Notebook on a minibinder for a SnoaL-like domain-containing protein

The target is a SnoaL-like domain-containing protein from Actinomycetes, and the binder is a minibinder of 64 residues. All structures and binding outcomes here were computed by a model, not measured, so whether any of these designs really binds is unknown.

Target sequence: MNAPTDRADLIELLSRYADIADLKEFTELPGLVFTDPLTLDFESVADIPPMTTPLDDYLEIIRASFAPFTATHHAITGHVIGIDGDRATIHAHVRAEHWLSEEFTGGGPNRWLVVGFYDNEAVRTADGWRLDRVKLTATYQENAHLSGAALAAGQAR

Starting design: RKKPTEEDLDELLEDSRDITDPDEQEEEAEDFLGEFFDDGDPESYERMKSVTMILLERYAERNQ

Backbone model:
Amino acid sequence: MNAPTDRADLIELLSRYADIADLKEFTELPGLVFTDPLTLDFESVADIPPMTTPLDDYLEIIRASFAPFTATHHAITGHVIGIDGDRATIHAHVRAEHWLSEEFTGGGPNRWLVVGFYDNEAVRTADGWRLDRVKLTATYQENAHLSGAALAAGQAR
Amino acid sequence: RKKPTEEDLDELLEDSRDITDPDEQEEEAEDFLGEFFDDGDPESYERMKSVTMILLERYAERNQ
Repeated sequence: MNAPTDRADLIELLSRYADIADLKEFTELPGLVFTDPLTLDFESVADIPPMTTPLDDYLEIIRASFAPFTATHHAITGHVIGIDGDRATIHAHVRAEHWLSEEFTGGGPNRWLVVGFYDNEAVRTADGWRLDRVKLTATYQENAHLSGAALAAGQAR
Repeated sequence: RKKPTEEDLDELLEDSRDITDPDEQEEEAEDFLGEFFDDGDPESYERMKSVTMILLERYAERNQ
């Protein structure tokens, strides 16, 4: 596989990552996007230390986090990709919007906005490229308080 | 104030691997966070607590 094909596949990989969250698709897409296990670095948005976890644990965190949102949208653009043999780095801009039902907000603002960067890493497997490290750096947020309440509500359901 | 490390989290999970009761898991998560989130941001606390509880539950399930 040559570099132009690799670049296209790596761009699509992040689009599929966005689809897992935005379509709440936790059965087919995760195995096409991630290794098992994978390394997660969401310290910037959740104060959680970087960690290497089984894929299924990450999927449960996503499921619980996103269950209370009536809609989400992850716009991922501006990819800067480095390829070195069977490893790649993918830097991209992200604008992520999450809308909570008015039940949880009591009629107040209901959109949690995250603006920032992904600095992800990928490995070439026998079945194509997969993300083995995910890092999100938030540079701006609106209504960040909605994120904690939503995750707690998702677990309780 | 001090942020937890991956090693701190791994130690929590291993030490709590036999705790399967959700109420006890919540207490363990709160005790862990109390050690590291003295006067922290309330939103960050709630997110970290919820993630920690998910990890506790799943680690315990795998070790039964």

The starting design sat with its third helix along the target, helped by the loop at its front end and the first helix. Two kinds of contact held it. Near the acidic target residues E43, D47, D56, D57 and E60, the binder placed positive side chains: K3 in the front loop, and R58 and R62 late in helix 3. Between them lay a greasier stretch, where the binder's M48, V51, I54 and L55 met target residues such as I48, P49, M51 and I61. Each design below was compared with the current lead, which at first was this starting design.

The first design carried one swap, E43L, at the start of helix 3. With E43L in place, binding was predicted to stay level, and the lead was kept. The old glutamate rested against the target's A144 and H145, and the leucine did the same. The binder's K3 lost its salt bridge with the target's D47 in this model, but the preserved contact at position 43 may explain why little changed overall.

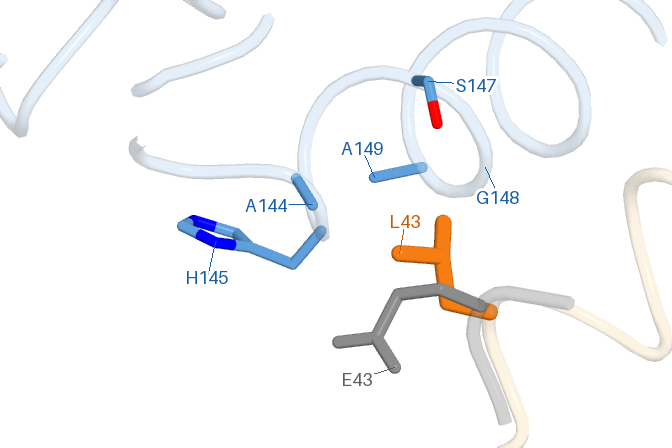
Close-up of E43L, with the old side chain in gray, the new one in orange and the target's residues, including A144, H145 and G148, in blue. The close-ups each come from a single predicted structure, whose polar contacts are dashed; some don't hold up in repeat predictions, and the text doesn't count them.

Next came K3R, in the front loop. It was predicted to render the binder neither more nor less potent, so the lead stayed. K3 made salt bridges with the target's E43 and D47, and R3 kept both while also lying against them. Lysine and arginine are both positively charged, which probably accounts for the even result.

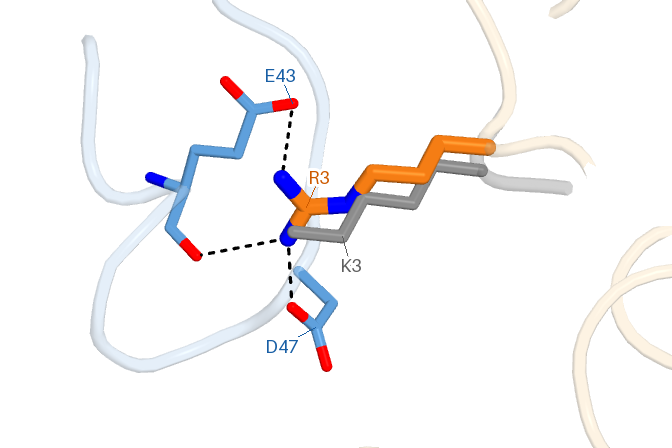
Close-up of K3R beside the target's E43 and D47.

The next design tested R58Q, near the end of helix 3. The predicted binding call was unchanged relative to the current lead, which was not replaced. R58 had rested on the target's D56, D57 and E60, with a salt bridge to D57. Q58 gave up the charge but formed a hydrogen bond to D57 and still touched E60. That remaining polar contact may have been enough in this version of the binder.

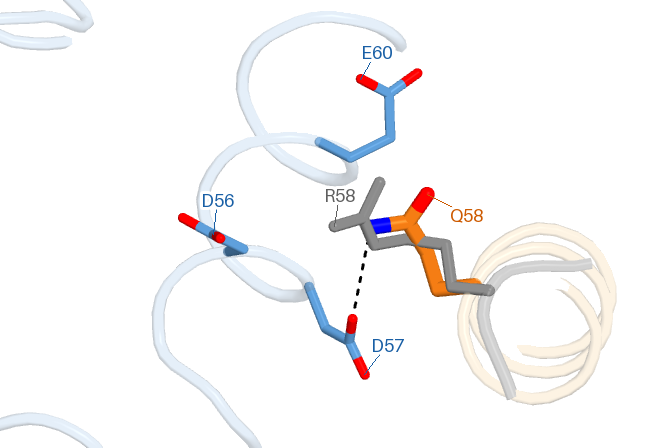
Close-up of R58Q beside the target's D56, D57 and E60.

Four swaps in helix 3 were then made together: E43L, S44A, E46Q and M48L. Under them, the interface was expected to become neither stronger nor weaker, and the lead stood. L43 again met the target's A144 and H145. A44 lost the hydrogen bond that S44 had made to the target's D47, Q46 remained at the margin, and L48 kept I48 but not P49. With four changes at once, small gains and losses could have cancelled, and the contacts cannot separate them.

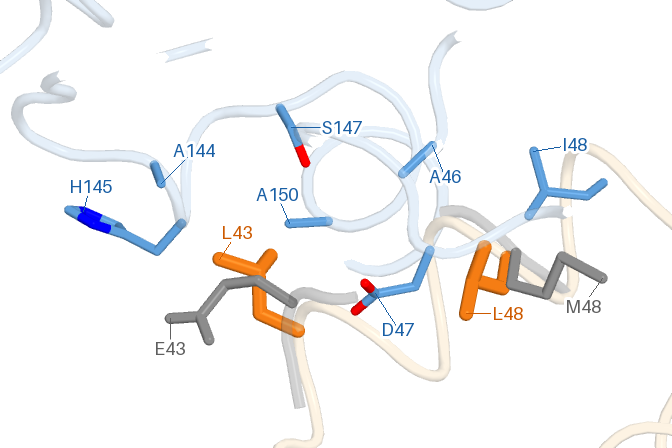
Close-up of E43L and M48L, with target residues including I48, A144 and H145.

I54T followed, in the middle of the helix 3 contact surface. The predicted interface was likely worse than that of the current lead, so the swap was dropped. I54 had lain against the target's E60, I61 and Q155, while T54 reached only E60 and I61. Threonine is smaller and more polar than isoleucine, a plausible reason for the loss at a greasy contact.

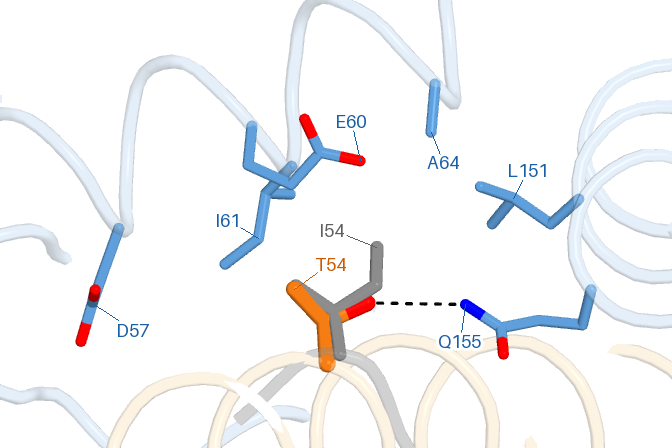
Close-up of I54T, with target residues including E60, I61 and Q155.

The next design paired E46K with S50F, both in helix 3. Assessed together, they gave a binder predicted to outperform the current lead, and both swaps were carried forward. S50 had touched the target's L151 and hydrogen-bonded to Q155. F50 gave up those hydrogen bonds but spread over A64, S65, L151 and Q155. K46 only grazed G148 and L151. The broad aromatic contact is a likely contributor, though the pair was never split.

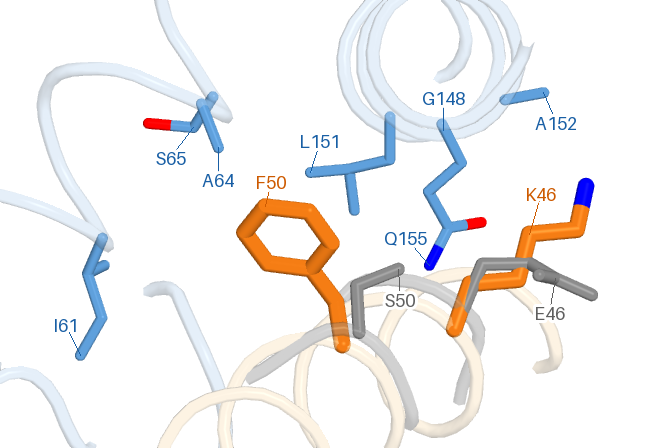
Close-up of E46K and S50F, with target residues including A64, S65, G148, L151 and Q155.

On this new lead, R47M was combined with R62Y. With both in place, binding was predicted to fall a long way, and the lead was kept. R47 had hydrogen-bonded to the backbone of the target's V45; M47 could not, though it touched A46, W112 and L151. Y62 replaced a salt bridge to the target's D57 with a hydrogen bond and some packing. Both swaps removed a positive charge from a binder facing several acidic residues, which may have hurt, but their shares are unknown.

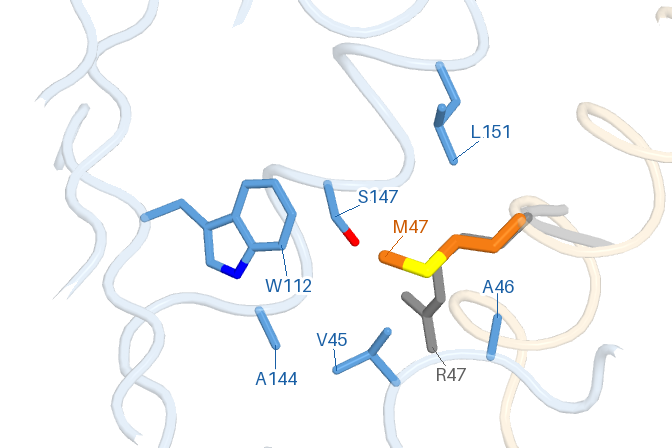
Close-up of R47M, with target residues including V45, A46, W112 and L151.

E6D, in helix 1, was tried alone. It was predicted to render the binder less potent, and the lead was unchanged. E6 had rested on the target's P50 and M51 and hydrogen-bonded to the backbone of T52. D6 carries the same charge on a shorter side chain; it only skimmed P50 and M51, and the hydrogen bond was gone. The weaker contact with those two residues may be part of the cost.

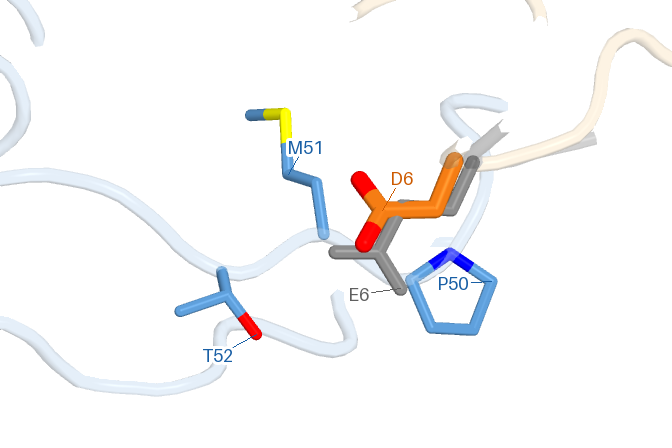
Close-up of E6D beside the target's P50, M51 and T52.

Four helix 3 swaps came next: R47Q, F50Y, I54T and R62K. The predicted binding call was much weakened relative to the current lead, which remained. Q47 hydrogen-bonded to the target's S147 instead of the backbone of V45. Y50 kept L151 and Q155 but lost A64 and S65, and T54 kept I61 but lost E60. K62 held its salt bridge to D57. Reduced packing at positions 50 and 54 fits the drop, but no single swap can be blamed.

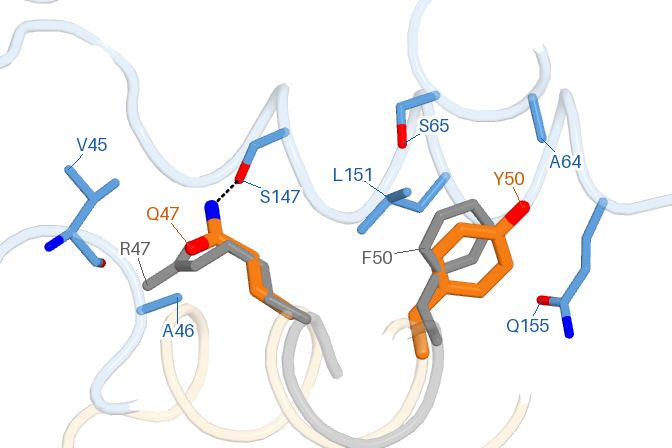
Close-up of R47Q and F50Y, with target residues including V45, A64, S65, S147 and L151.

K3N and R58Q were then tried as a pair. Under them, the interface was expected to become far weaker, and the lead held. The model gave no dependable placement for either new side chain, so their contacts cannot be read. Before the change, K3 had bridged the target's E43 and D47, and R58 had bridged D57. R58Q alone had been level on the starting design, so losing both positive charges together may matter more, though K3N was not tested alone.

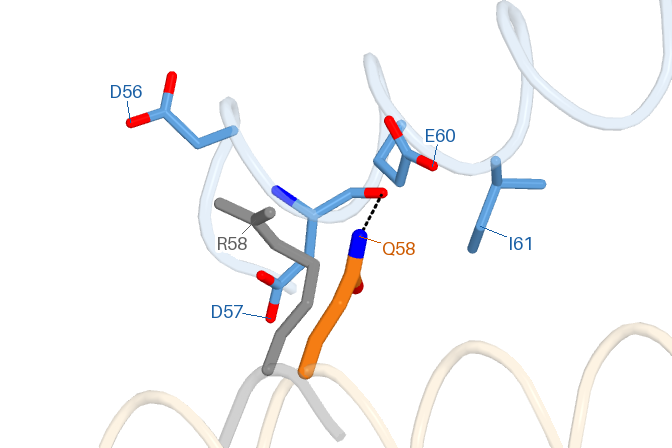
Close-up of R58Q, with target residues including D56, D57 and E60.

E43N and R62Y formed the next design. Its predicted interface was likely worse than that of the current lead, so neither swap was kept. In this lead, the binder's E43 touched the target's H145 and hydrogen-bonded to the backbone of G148; N43 lay against A144 instead. Y62 found no lasting partner on the target, where R62 had bridged D57. The lost charge pairing is a reasonable suspect, but position 43 changed too.

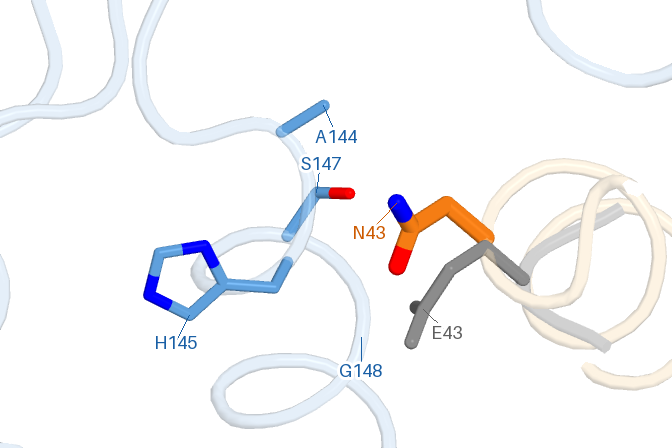
Close-up of E43N, with target residues including A144, H145 and G148.

R47N was tested alone, in helix 3. The binder was predicted to outperform the current lead, and N47 was carried forward. R47 had hydrogen-bonded to the backbone of the target's V45 and lain against V45, A46 and L151. N47 hydrogen-bonded to the backbone of A46 and rested on A46 and I48. A smaller, uncharged side chain that still makes a backbone hydrogen bond seems to suit this spot.

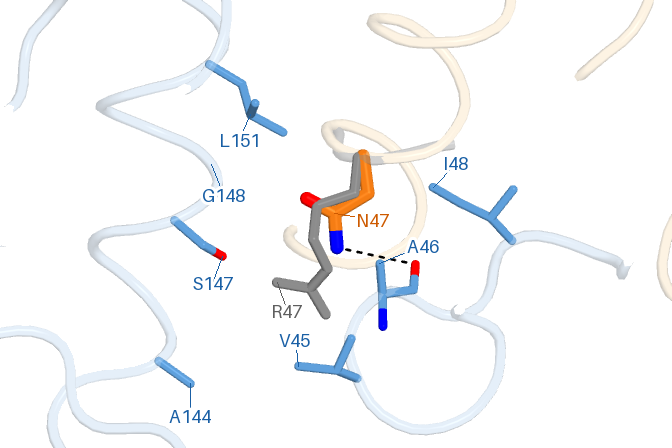
Close-up of R47N, with target residues including V45, A46, I48 and L151.

S44A was the next swap, one helix position back from the asparagine region. With it in place, binding was predicted to fall, and the lead was kept. S44 had both touched the target's D47 and hydrogen-bonded to it; A44 only brushed A46 and D47. Alanine has no polar group on its side chain to replace that hydrogen bond, the likeliest reason for the loss.

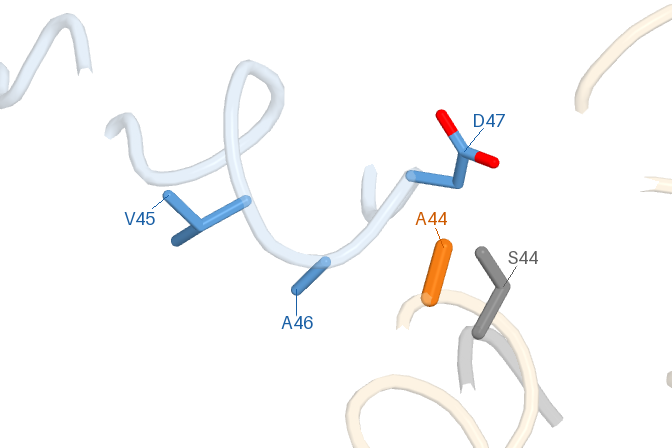
Close-up of S44A beside the target's V45, A46 and D47.

E26D, in helix 2, was joined with S44T. Together they were predicted to render the binder less potent, so the lead did not change. E26 had formed a salt bridge with the target's R157, and D26 made no lasting contact. T44 still lay against D47, but without the hydrogen bond, even though threonine carries a hydroxyl as serine does. Either lost polar contact could have contributed.

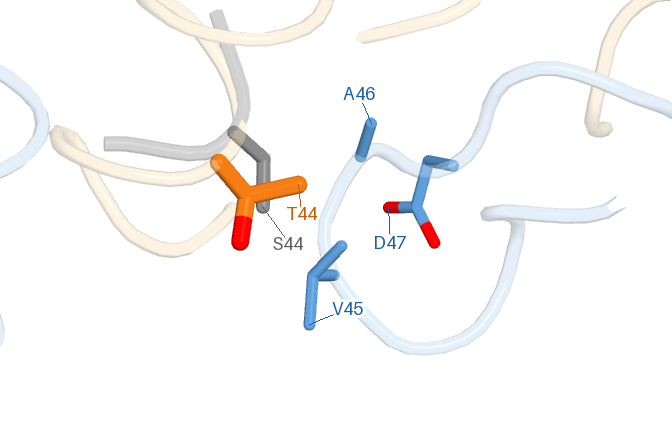
Close-up of S44T beside the target's V45, A46 and D47.

Four scattered swaps followed: E6A and L9I, along with D15A, all in helix 1, and P42S in the loop before helix 3. The predicted binding call was improved relative to the current lead, and all four were carried forward. A6 kept its contact with the target's M51 but lost the hydrogen bond to the backbone of T52. I9 grazed P49 and M51 as L9 had, and positions 15 and 42 had no lasting target contact before or after. The contacts do not explain the gain, and no swap can be singled out.

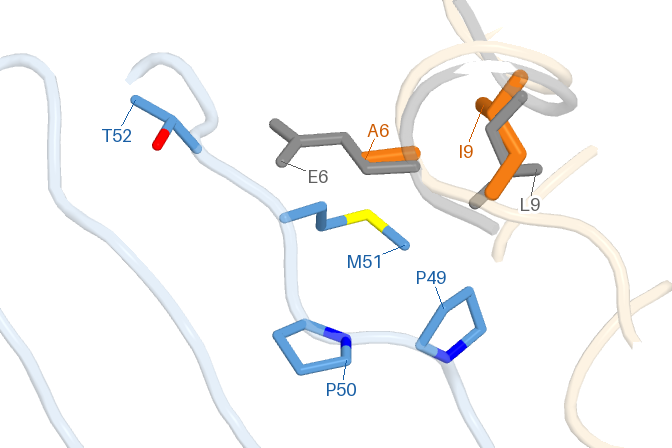
Close-up of E6A and L9I beside the target's P49, P50, M51 and T52.

K3N, N47Y, R58N and R62Q were then combined. Under them, the interface was expected to become far weaker, and the lead stayed. None of the four new side chains had a trustworthy position in the model. What they replaced was clear: salt bridges from K3 to the target's D47 and from R58 and R62 to D57, plus the N47 hydrogen bond to the backbone of A46. Removing three positive charges opposite acidic residues probably contributed.

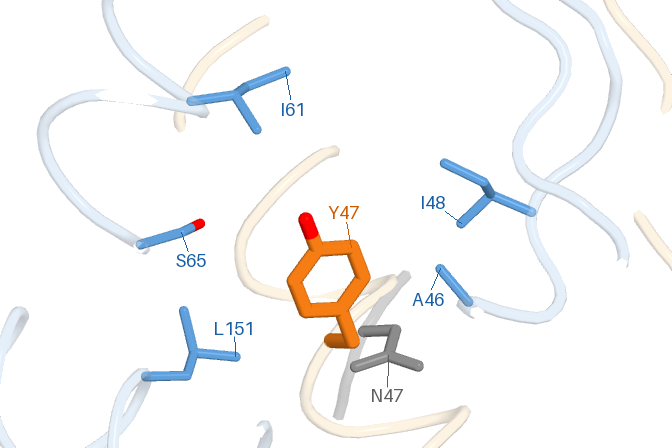
Close-up of N47Y, with target residues including A46, I48 and L151.

T5V, in the front loop, was paired with R58A. The predicted interface was likely far worse than that of the current lead, which was retained. T5 had only skimmed the target's P49, whereas R58 had touched D56, D57 and E60 and bridged D57. Alanine offers neither charge nor reach, so R58A is the more obvious suspect. Still, neither new side chain was placed reliably, and the pair was not separated.

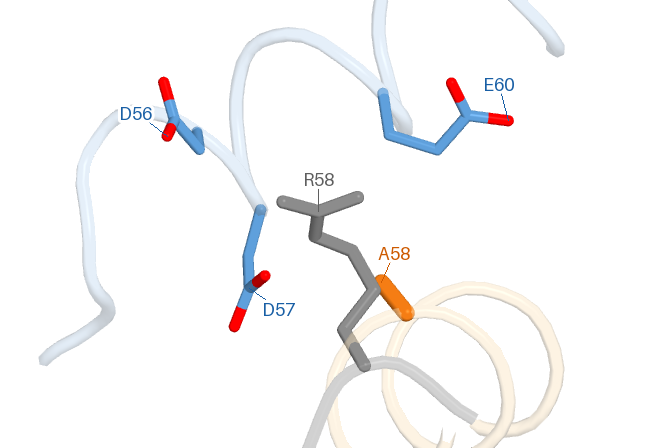
Close-up of R58A beside the target's D56, D57 and E60.

T5V appeared again, this time with S44A. The binder was predicted to underperform the current lead by a wide margin, and the lead stood. A44 still lay against the target's D47 but lacked the hydrogen bond made by S44. V5 had no lasting contact, and A6 lost its touch on M51. S44A had already cost binding by itself in an earlier lead, so it may account for part of the drop; the share due to T5V is unknown.

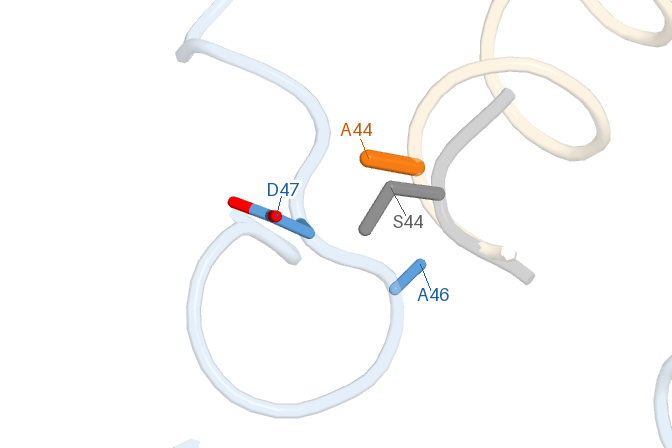
Close-up of S44A beside the target's A46 and D47.

The next design joined K3R, P4I, I9W and N47L. With these in place, binding was predicted to fall sharply, so none was kept. The whole binder shifted on the target. R3 bridged the target's E43 rather than D47, I4 lay against P49, and W9 against I48 and M51. L47 met L151 but lost the hydrogen bond to the backbone of A46, and S44 lost D47. The added greasy contacts did not make up for the polar ones, though the shift prevents assigning a cause to any one swap.

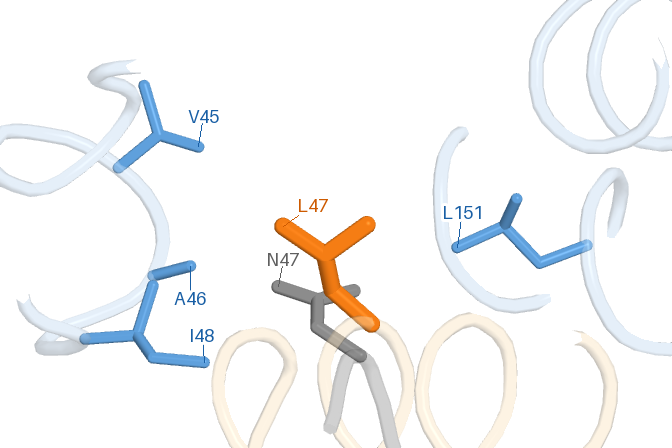
Close-up of N47L beside the target's V45, A46, I48 and L151.

That left the lead carrying E6A, L9I, D15A, P42S, E46K, R47N and S50F as the best design overall, predicted to bind far better than the starting design.

Final design: RKKPTAEDIDELLEASRDITDPDEQEEEAEDFLGEFFDDGDSESYKNMKFVTMILLERYAERNQ

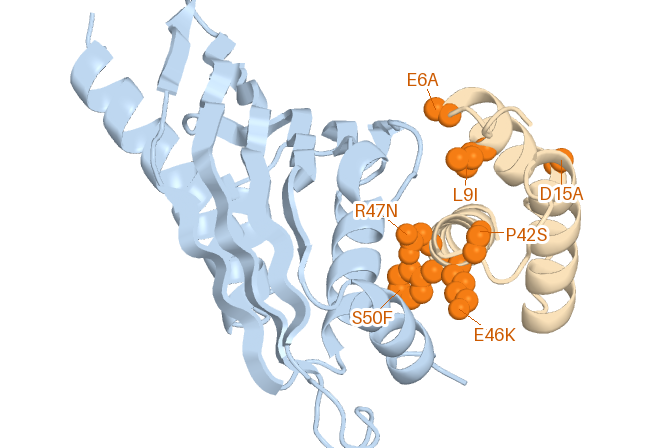
The whole final complex, with the target in pale blue, the binder in pale orange and the side chains that differ from the start as orange spheres.

What this target seems to want is a helix that is greasy in the middle and positively charged toward its acidic patches. The predictions favor a positive residue at position 3, facing the target's D47: arginine did as well as lysine when tried alone, while both designs with asparagine there fell far behind. They also favor keeping R58 and R62 near D57. R58Q was tolerated alone at the start, but every later design that removed the charge at 58 did much worse, always with other swaps present. Tyrosine at 62 appeared only in weakened pairs, so its own effect is unsettled.

Position 44 is best left as serine, whose hydrogen bond to D47 was lost with both alanine and threonine; alanine alone was costly. At position 47, asparagine gained by itself, while methionine, glutamine, tyrosine and leucine appeared only in much weaker combinations. In the greasy middle, isoleucine at 54 is favored over threonine, and phenylalanine at 50 looks promising, though it arrived with E46K. At position 6, aspartate was costly, while alanine came in with a helpful group whose benefit remains unexplained. The main things to avoid are stripping several positive charges at once, trimming the greasy contacts, and giving up the small polar side chains at 44 and 47 for larger or greasier ones.